Q: What surface does the binder cover? The target is the Halobacterial output domain-containing protein from Halomicroarcula, possibly just one domain of it, and the binder is a nanobody.

Target: MDDNTDHRKGSKAPTEASQSRFEWKTTESPCAAVVEAVAASIGRDSTDLPPLYATVDPDALTAVLADRPDGSESAVSVSFEYAGVDVTIDSHGGGVVSSTAARRE

Starting nanobody: QVQLQESGGGLVQPGGSLRLSCIASGRTFSLKHMGWFRQVPGKERTFVSGIGLSGGETYYVNSVKGRFTISRDRAKNTVYLQMNSLKPEDTAVYYCAADEGYGVPAYWGQGTQVTVSS

Predicted structure:
């Protein structure tokens, strides 16, 4: 069982990167969706996260994702780190969260 | 509803100190964070500092780290911003803000002027 001379048995779990997708309704605020998606990805209550506005301007984020130039169908995508999680969110109702999670006992 | 009332602004020389206060009243049990934003005329309101009302975690914009300290008095529903080593670029109207945990400020105070001038 204990075959390694200097290795600690049952020590820290390996760090794993994970990625998950989320959707948001473009008729609603993207900010709540970001907070909820990040909370879910790291297994925390959304109300226990840092405030999003400490990381990004929520009015600017909403405006960029909601406003399109006339005649434009190009998606706008915004990326940032929030609460240790990499977030990408787009103007077409999609998003991705990517995090490095340590395994917990 | 929640009402926020700021106080403590004023005129101070560079290197000086001020302490801002923000008292929350009304349905404060729904609040998750309180904090401070500031606005220079002609520019957008920007984040300065925040504090979590459950766990007391603090947050700062980089330009104020080490100079500003946010704290709270839970019994008085009051949040403080101690501003030390003030610089002319700290001149702005400072607004108290509060949110209910969804990443968007829900309530704002009226603002208090801070002027740092030699």
């Amino acid at each position: 069982m204990d075959d390694n001379t200097d290795h600690r048995k049952g020590s820290k779990a390996p760090t794993e990167a994970s990625q998950s997708r989320f959707e948001w309704k473009t008729t609603e605020s993207p900010c709540a969706a970001v907070v909820e998606a990040v909370a879910a990805s790291i297994g925390r209550d959304s109300t226990d996260l840092p405030p999003l506005y400490a990381t990004v301007d929520p009015d600017a984020l909403t405006a960029v994702l909601a406003d399109r130039p006339d005649g434009s169908e190009s998606a706008v995508s915004v990326s940032f780190e929030y609460a240790g999680v990499d977030v990408t969110i787009d103007s077409h109702g999609g998003g991705v969260v990517s995090s490095t999670a340590a395994r917990r006992e | 509803q929640v009402q926020l009332q700021e106080s403590g602004g004023g005129l101070v020389q560079p290197g000086g100190s001020l302490r801002l206060s923000c008292i929350a009243s009304g349905r404060t049990f729904s609040l998750k964070h309180m904090g401070w934003f500031r606005q220079v005329p002609g520019k957008e309101r920007t984040f300065v500092s925040g504090i979590g009302l459950s766990g007391g975690e603090t947050y700062y914009v980089n330009s104020v780290k080490g100079r500003f300290t946010i704290s709270r008095d839970r019994a008085k529903n009051t949040v403080y911003l101690q501003m030390n080593s003030l610089k002319p670029e700290d001149t702005a109207v400072y607004y108290c803000a509060a949110d209910e945990g969804y990443g968007v400020p829900a309530y704002w105070g009226q603002g208090t002027q801070v002027t740092v001038s030699s």

A: It covers short helical stretches and adjoining loops, including target Cys31, Ala32, Pro50, Pro51, Tyr53 and Pro58. Numbering is sequential along each chain and follows no antibody scheme. All structures and binding effects here are computed, not measured in a laboratory.

Q: What happens with Y59Q in CDR2 and G101V in CDR3?

A: Predicted affinity falls. Binder Tyr59 originally rests against target Pro50 and Pro51, while Gly101 grazes target Val35 and Ser46. The variant has no reliable placement. Losing an aromatic ring that suits prolines could be responsible, as could crowding by valine.

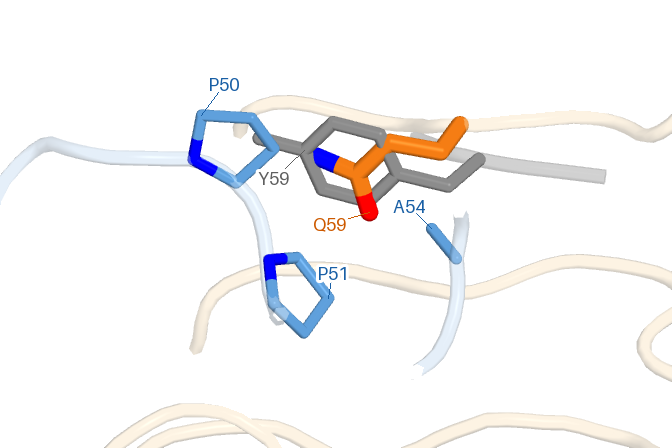
Y59Q near target Pro50, Pro51 and Ala54, with the old side chain gray, the new one orange and target residues blue. Here and below, any dashes link polar atoms that lie close in one sampled model; only those that persist from model to model count as bonds in the text.

Q: And K32Q, in CDR1?

A: Predicted affinity holds level, so the start remains the running best. Glutamine lies against target Thr47 as lysine does, suggesting that the charge is dispensable. Binder Tyr102 gains hydrogen bonds to target Glu36 and, backbone to backbone, Leu52, without evident benefit.

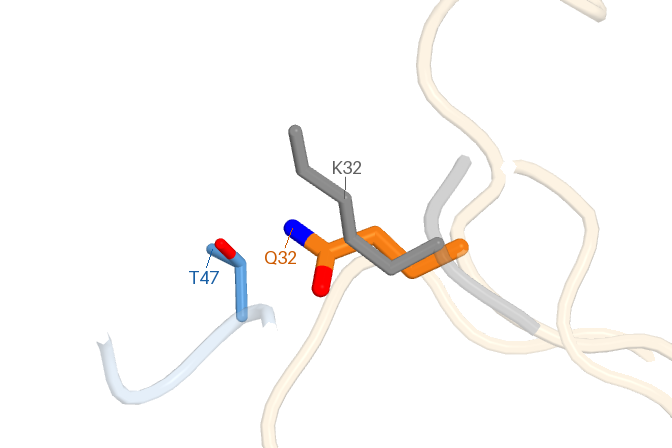
K32Q beside target Thr47.

Q: What about M34V, also in CDR1?

A: The calculation shows no clear preference. Methionine has no lasting target contact, and valine only brushes target Tyr53. Binder Tyr102 gains the same two bonds, while binder Asp99 loses its hydrogen bond and packing with Tyr53. These changes may offset each other.

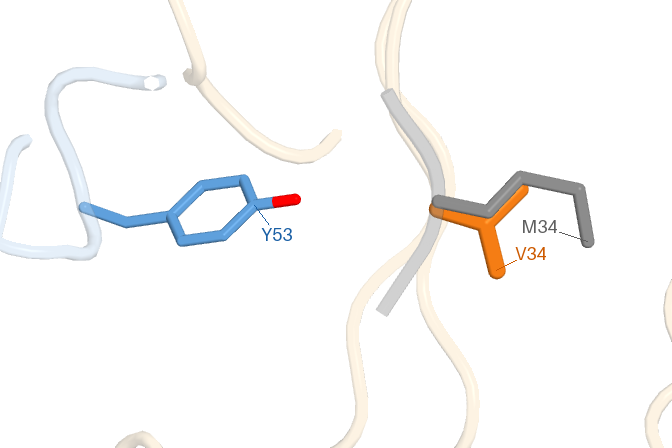
M34V near target Tyr53.

Q: How does D99S in CDR3 fare?

A: It is disfavored by the calculation. Aspartate hydrogen-bonds to target Tyr53 and sits against it, whereas the shorter serine hardly reaches it. Binder Lys32 also leaves target Thr47, though Tyr102 again gains its two bonds. Since M34V loses the Asp99 contacts at no clear cost, they are probably not the whole explanation.

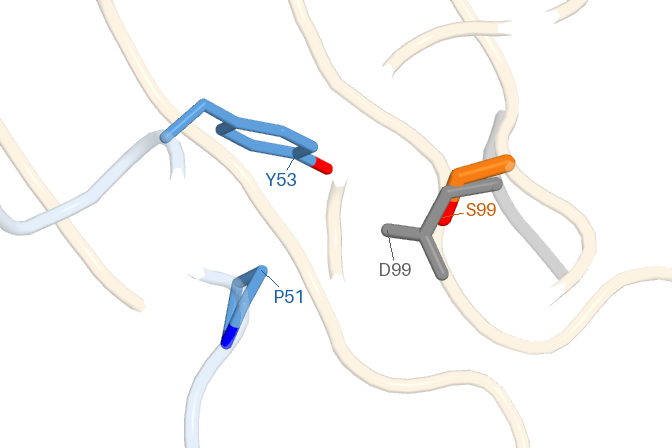
D99S with target Pro51 and Tyr53.

Q: What comes of Y59R with G101L?

A: Predicted affinity falls sharply. The binder cannot be placed with confidence, so its new contacts are unknown. Again the ring against target Pro50 and Pro51 disappears while a glycine near the target gains bulk, and the two effects cannot be separated.

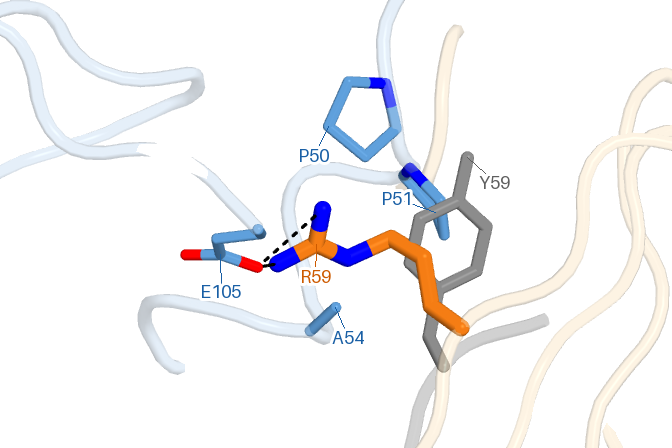
Y59R with target Pro50, Pro51, Ala54 and Glu105.

Q: What does F29S do in CDR1?

A: It leaves predicted affinity about where it is. Neither side chain makes steady contact with the target, which fits the lack of effect.

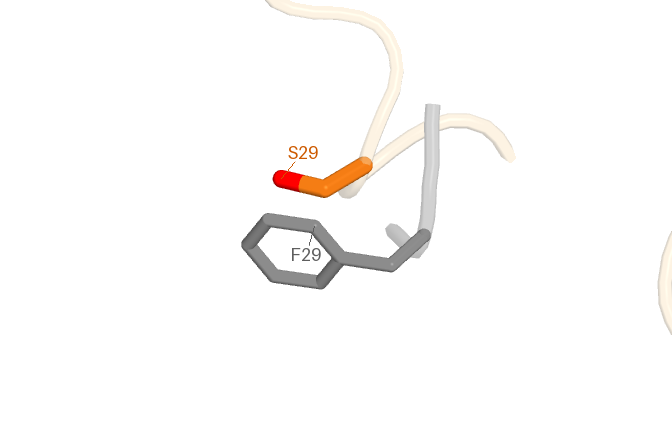
F29S, with no target residue close enough to draw.

Q: And D99I?

A: The calculation strongly disfavors it. No dependable binding arrangement emerges, and isoleucine's side chain cannot form aspartate's hydrogen bond to target Tyr53. Taken with the serine result, this suggests that aspartate's shape and charge suit the site, perhaps by supporting CDR3.

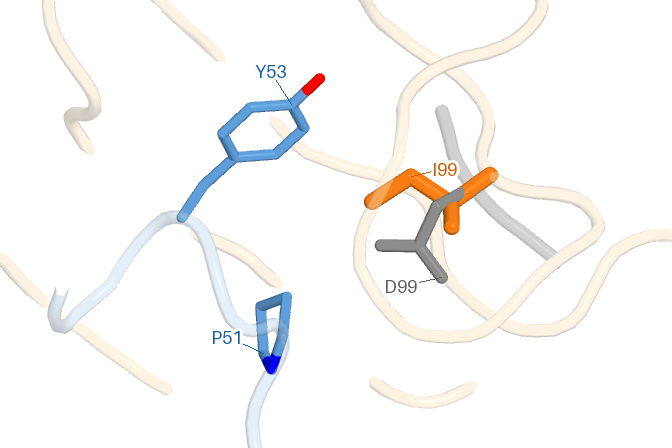
D99I with target Pro51 and Tyr53.

Q: What about D99F together with Y102I, both in CDR3?

A: Predicted affinity drops steeply. The variant gives up both the aspartate bonded to target Tyr53 and the tyrosine ring against target Ala32, and its position on the target is uncertain. Either replacement could be the cause.

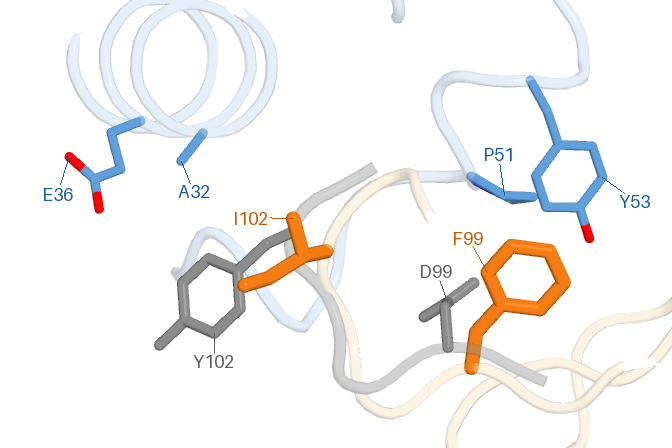
Y102I and D99F with target Ala32, Glu36, Pro51 and Tyr53.

Q: How do F29S and H33S fare together in CDR1?

A: Predicted affinity rises, and both carry forward in a new running best. Binder His33 hydrogen-bonds to the backbone of target Leu49 and leans on Pro51, whereas Ser33 bonds to Tyr53. The binder's Met34 backbone also bonds to Tyr53, replacing the Asp99 contacts, and binder Tyr102 bonds to target Glu36.

Position 29 stays out of contact and F29S alone is neutral, so H33S is the likelier source of the gain. Its small hydroxyl side chain may let CDR1 settle around Tyr53.

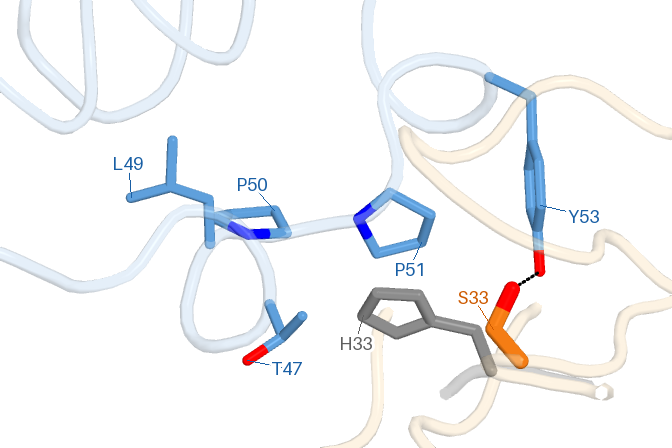
H33S with target Thr47, Leu49, Pro50, Pro51 and Tyr53.

Q: On that running best, what do Y59V and Y102F do?

A: They are heavily disfavored by the calculation, which finds no trustworthy placement. In the running best, binder Tyr59 covers target Pro50, Pro51 and Ala54, while Tyr102 lies along Ala32, Val35 and Glu36 and bonds to Glu36. Valine offers less surface and phenylalanine lacks the hydroxyl, so either could matter.

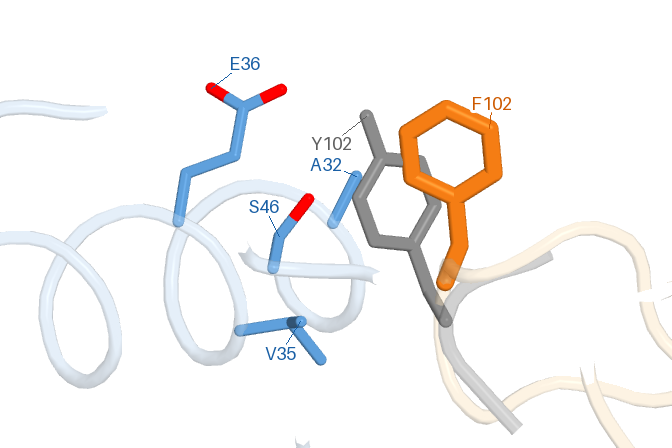
Y102F with target Ala32, Val35, Glu36 and Ser46.

Q: What about S33D in CDR1 with G103E in CDR3?

A: Predicted affinity falls. Binder Ser33 and the Gly103 backbone both hydrogen-bond to target Tyr53. In their place, Asp33 touches target Pro51 and Glu103 meets Cys31 and Ala32, largely nonpolar partners for charged groups. The binder's Met34 bond and Tyr102's contact with Glu36 vanish too. Binder Asp99 regains Tyr53 and Lys32 bonds to the target Leu49 backbone, apparently without making up the loss.

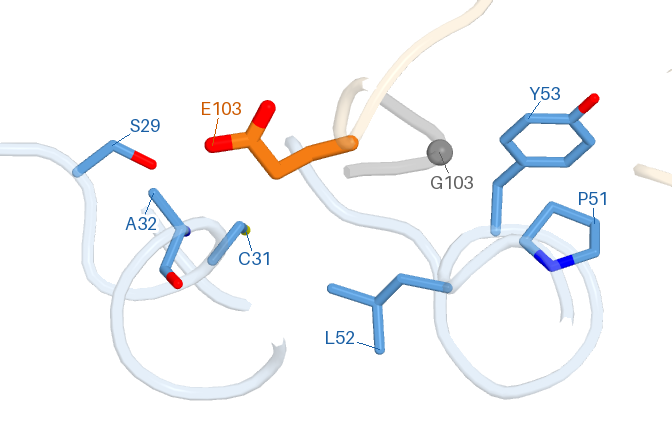
G103E with target Cys31, Ala32, Leu52 and Tyr53.

Q: And S33K with V104S in CDR3?

A: Predicted affinity is essentially unchanged, and neither is kept. Lysine trades serine's Tyr53 bond for bonds to the backbone of target Thr47 and Leu49, and runs along Pro50 and Pro51. Ser104 retains valine's contact with target Pro58 but loses Cys31. Binder Asp99 returns to Tyr53, while the Met34 bond and Tyr102's contact with Glu36 go. Lysine's reach may compensate for these losses.

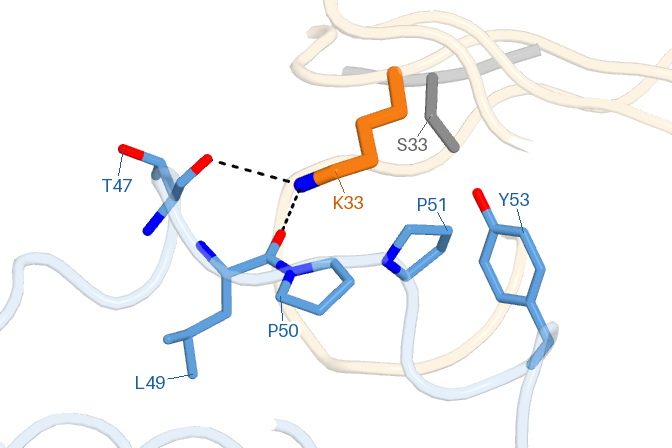
S33K with target Thr47, Leu49, Pro50, Pro51 and Tyr53.

Q: How does Y102S fare?

A: There is a large fall in predicted affinity. Tyrosine spans target Ala32, Val35 and Glu36 and bonds to Glu36, but serine only skims Cys31, Ala32 and Val35. Binder Asp99 gains some packing on Tyr53. A hydroxyl alone seems insufficient without the ring that covers this helix and extends its reach.

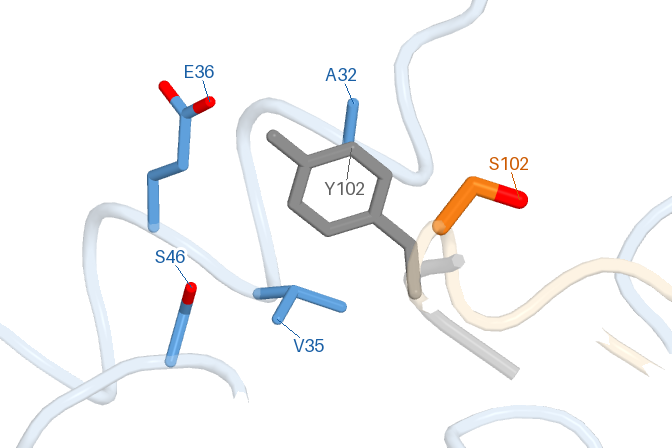
Y102S with target Ala32, Val35, Glu36 and Ser46.

Q: What happens with S33F?

A: The calculation disfavors it by a wide margin. Phenylalanine exchanges the Tyr53 bond for contact with target Pro50 and Pro51, and the binder shifts. Binder Met34 loses its Tyr53 bond and Tyr102 leaves target Ala32, although Asp99 bonds to Tyr53 again. Unlike serine, histidine or lysine, this rigid side chain offers no hydrogen bond, which may make its bulk hard to accommodate.

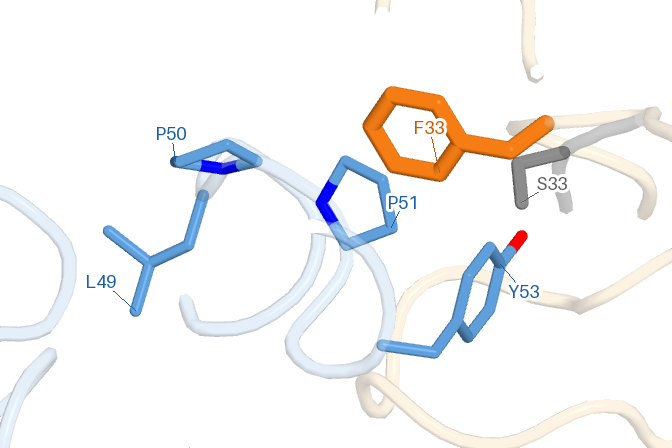
S33F with target Leu49, Pro50, Pro51 and Tyr53.

Q: What does K32Q do on the current running best?

A: Predicted affinity rises, and the replacement joins the running best. Here lysine has no persistent target contact and glutamine only brushes target Thr47, too little to explain the gain. Because K32Q is neutral in the starting design, its benefit seems to depend on the altered CDR1.

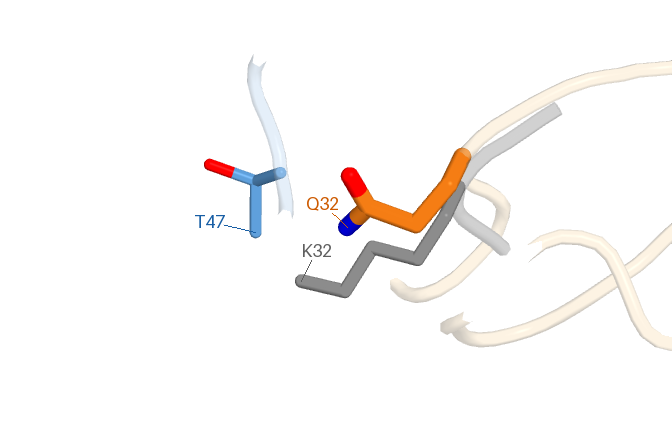
K32Q near target Thr47.

Q: And G55D in CDR2 with G101Q in CDR3?

A: Predicted affinity barely moves, so neither is kept. Neither position has steady target contact before or after. Position 101 can evidently accept a side chain here, which points tentatively to Tyr59 in the earlier pairs, though the side chains and background differ.

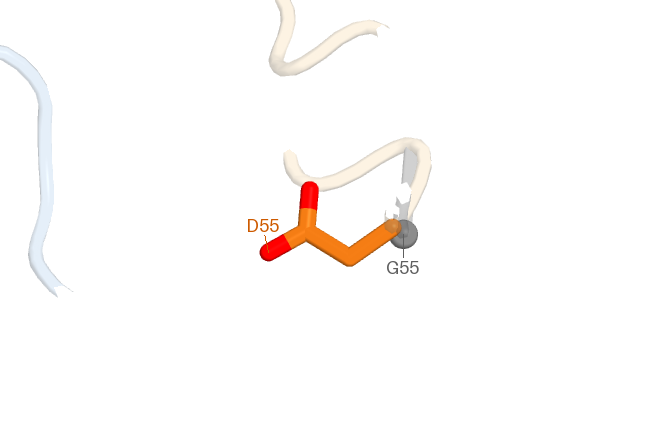
G55D, with no target residue near enough to show.

Q: Which design is best overall?

A: The one carrying F29S, K32Q and H33S. Its predicted affinity is far above the start's, with moderate confidence in the modelled interface.

Final nanobody: QVQLQESGGGLVQPGGSLRLSCIASGRTSSLQSMGWFRQVPGKERTFVSGIGLSGGETYYVNSVKGRFTISRDRAKNTVYLQMNSLKPEDTAVYYCAADEGYGVPAYWGQGTQVTVSS

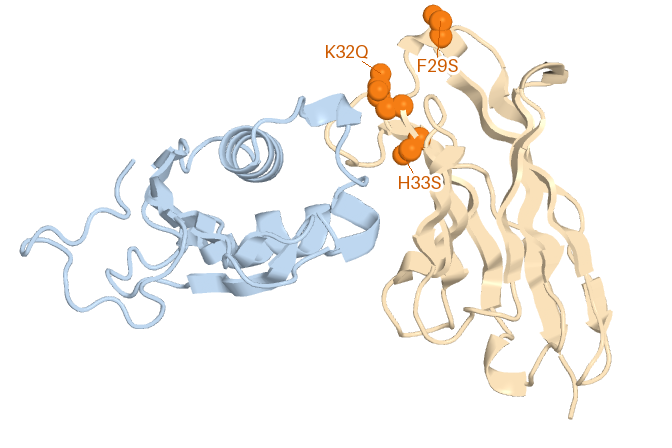
The final complex, with the target pale blue, the binder pale orange and side chains that differ from the start as orange spheres.

Q: What does this target want from a binder?

A: The predictions favor surrounding target Tyr53 with hydrogen bonds from binder Ser33 and the backbones of Met34 and Gly103, plus packing from Phe37, Phe47 and Pro105. They favor tyrosine at binder position 102, covering the target helix and bonding to Glu36, and probably at 59, over the two prolines. Binder Val104 adds nonpolar contact with target Cys31 and Pro58.

Small, polar serine suits position 33, with glutamine beside it at 32, and Asp99 is worth retaining even without a steady final contact. The calculation argues against phenylalanine at 33, serine or isoleucine at 99, serine at 102, and acidic residues at 33 and 103 together.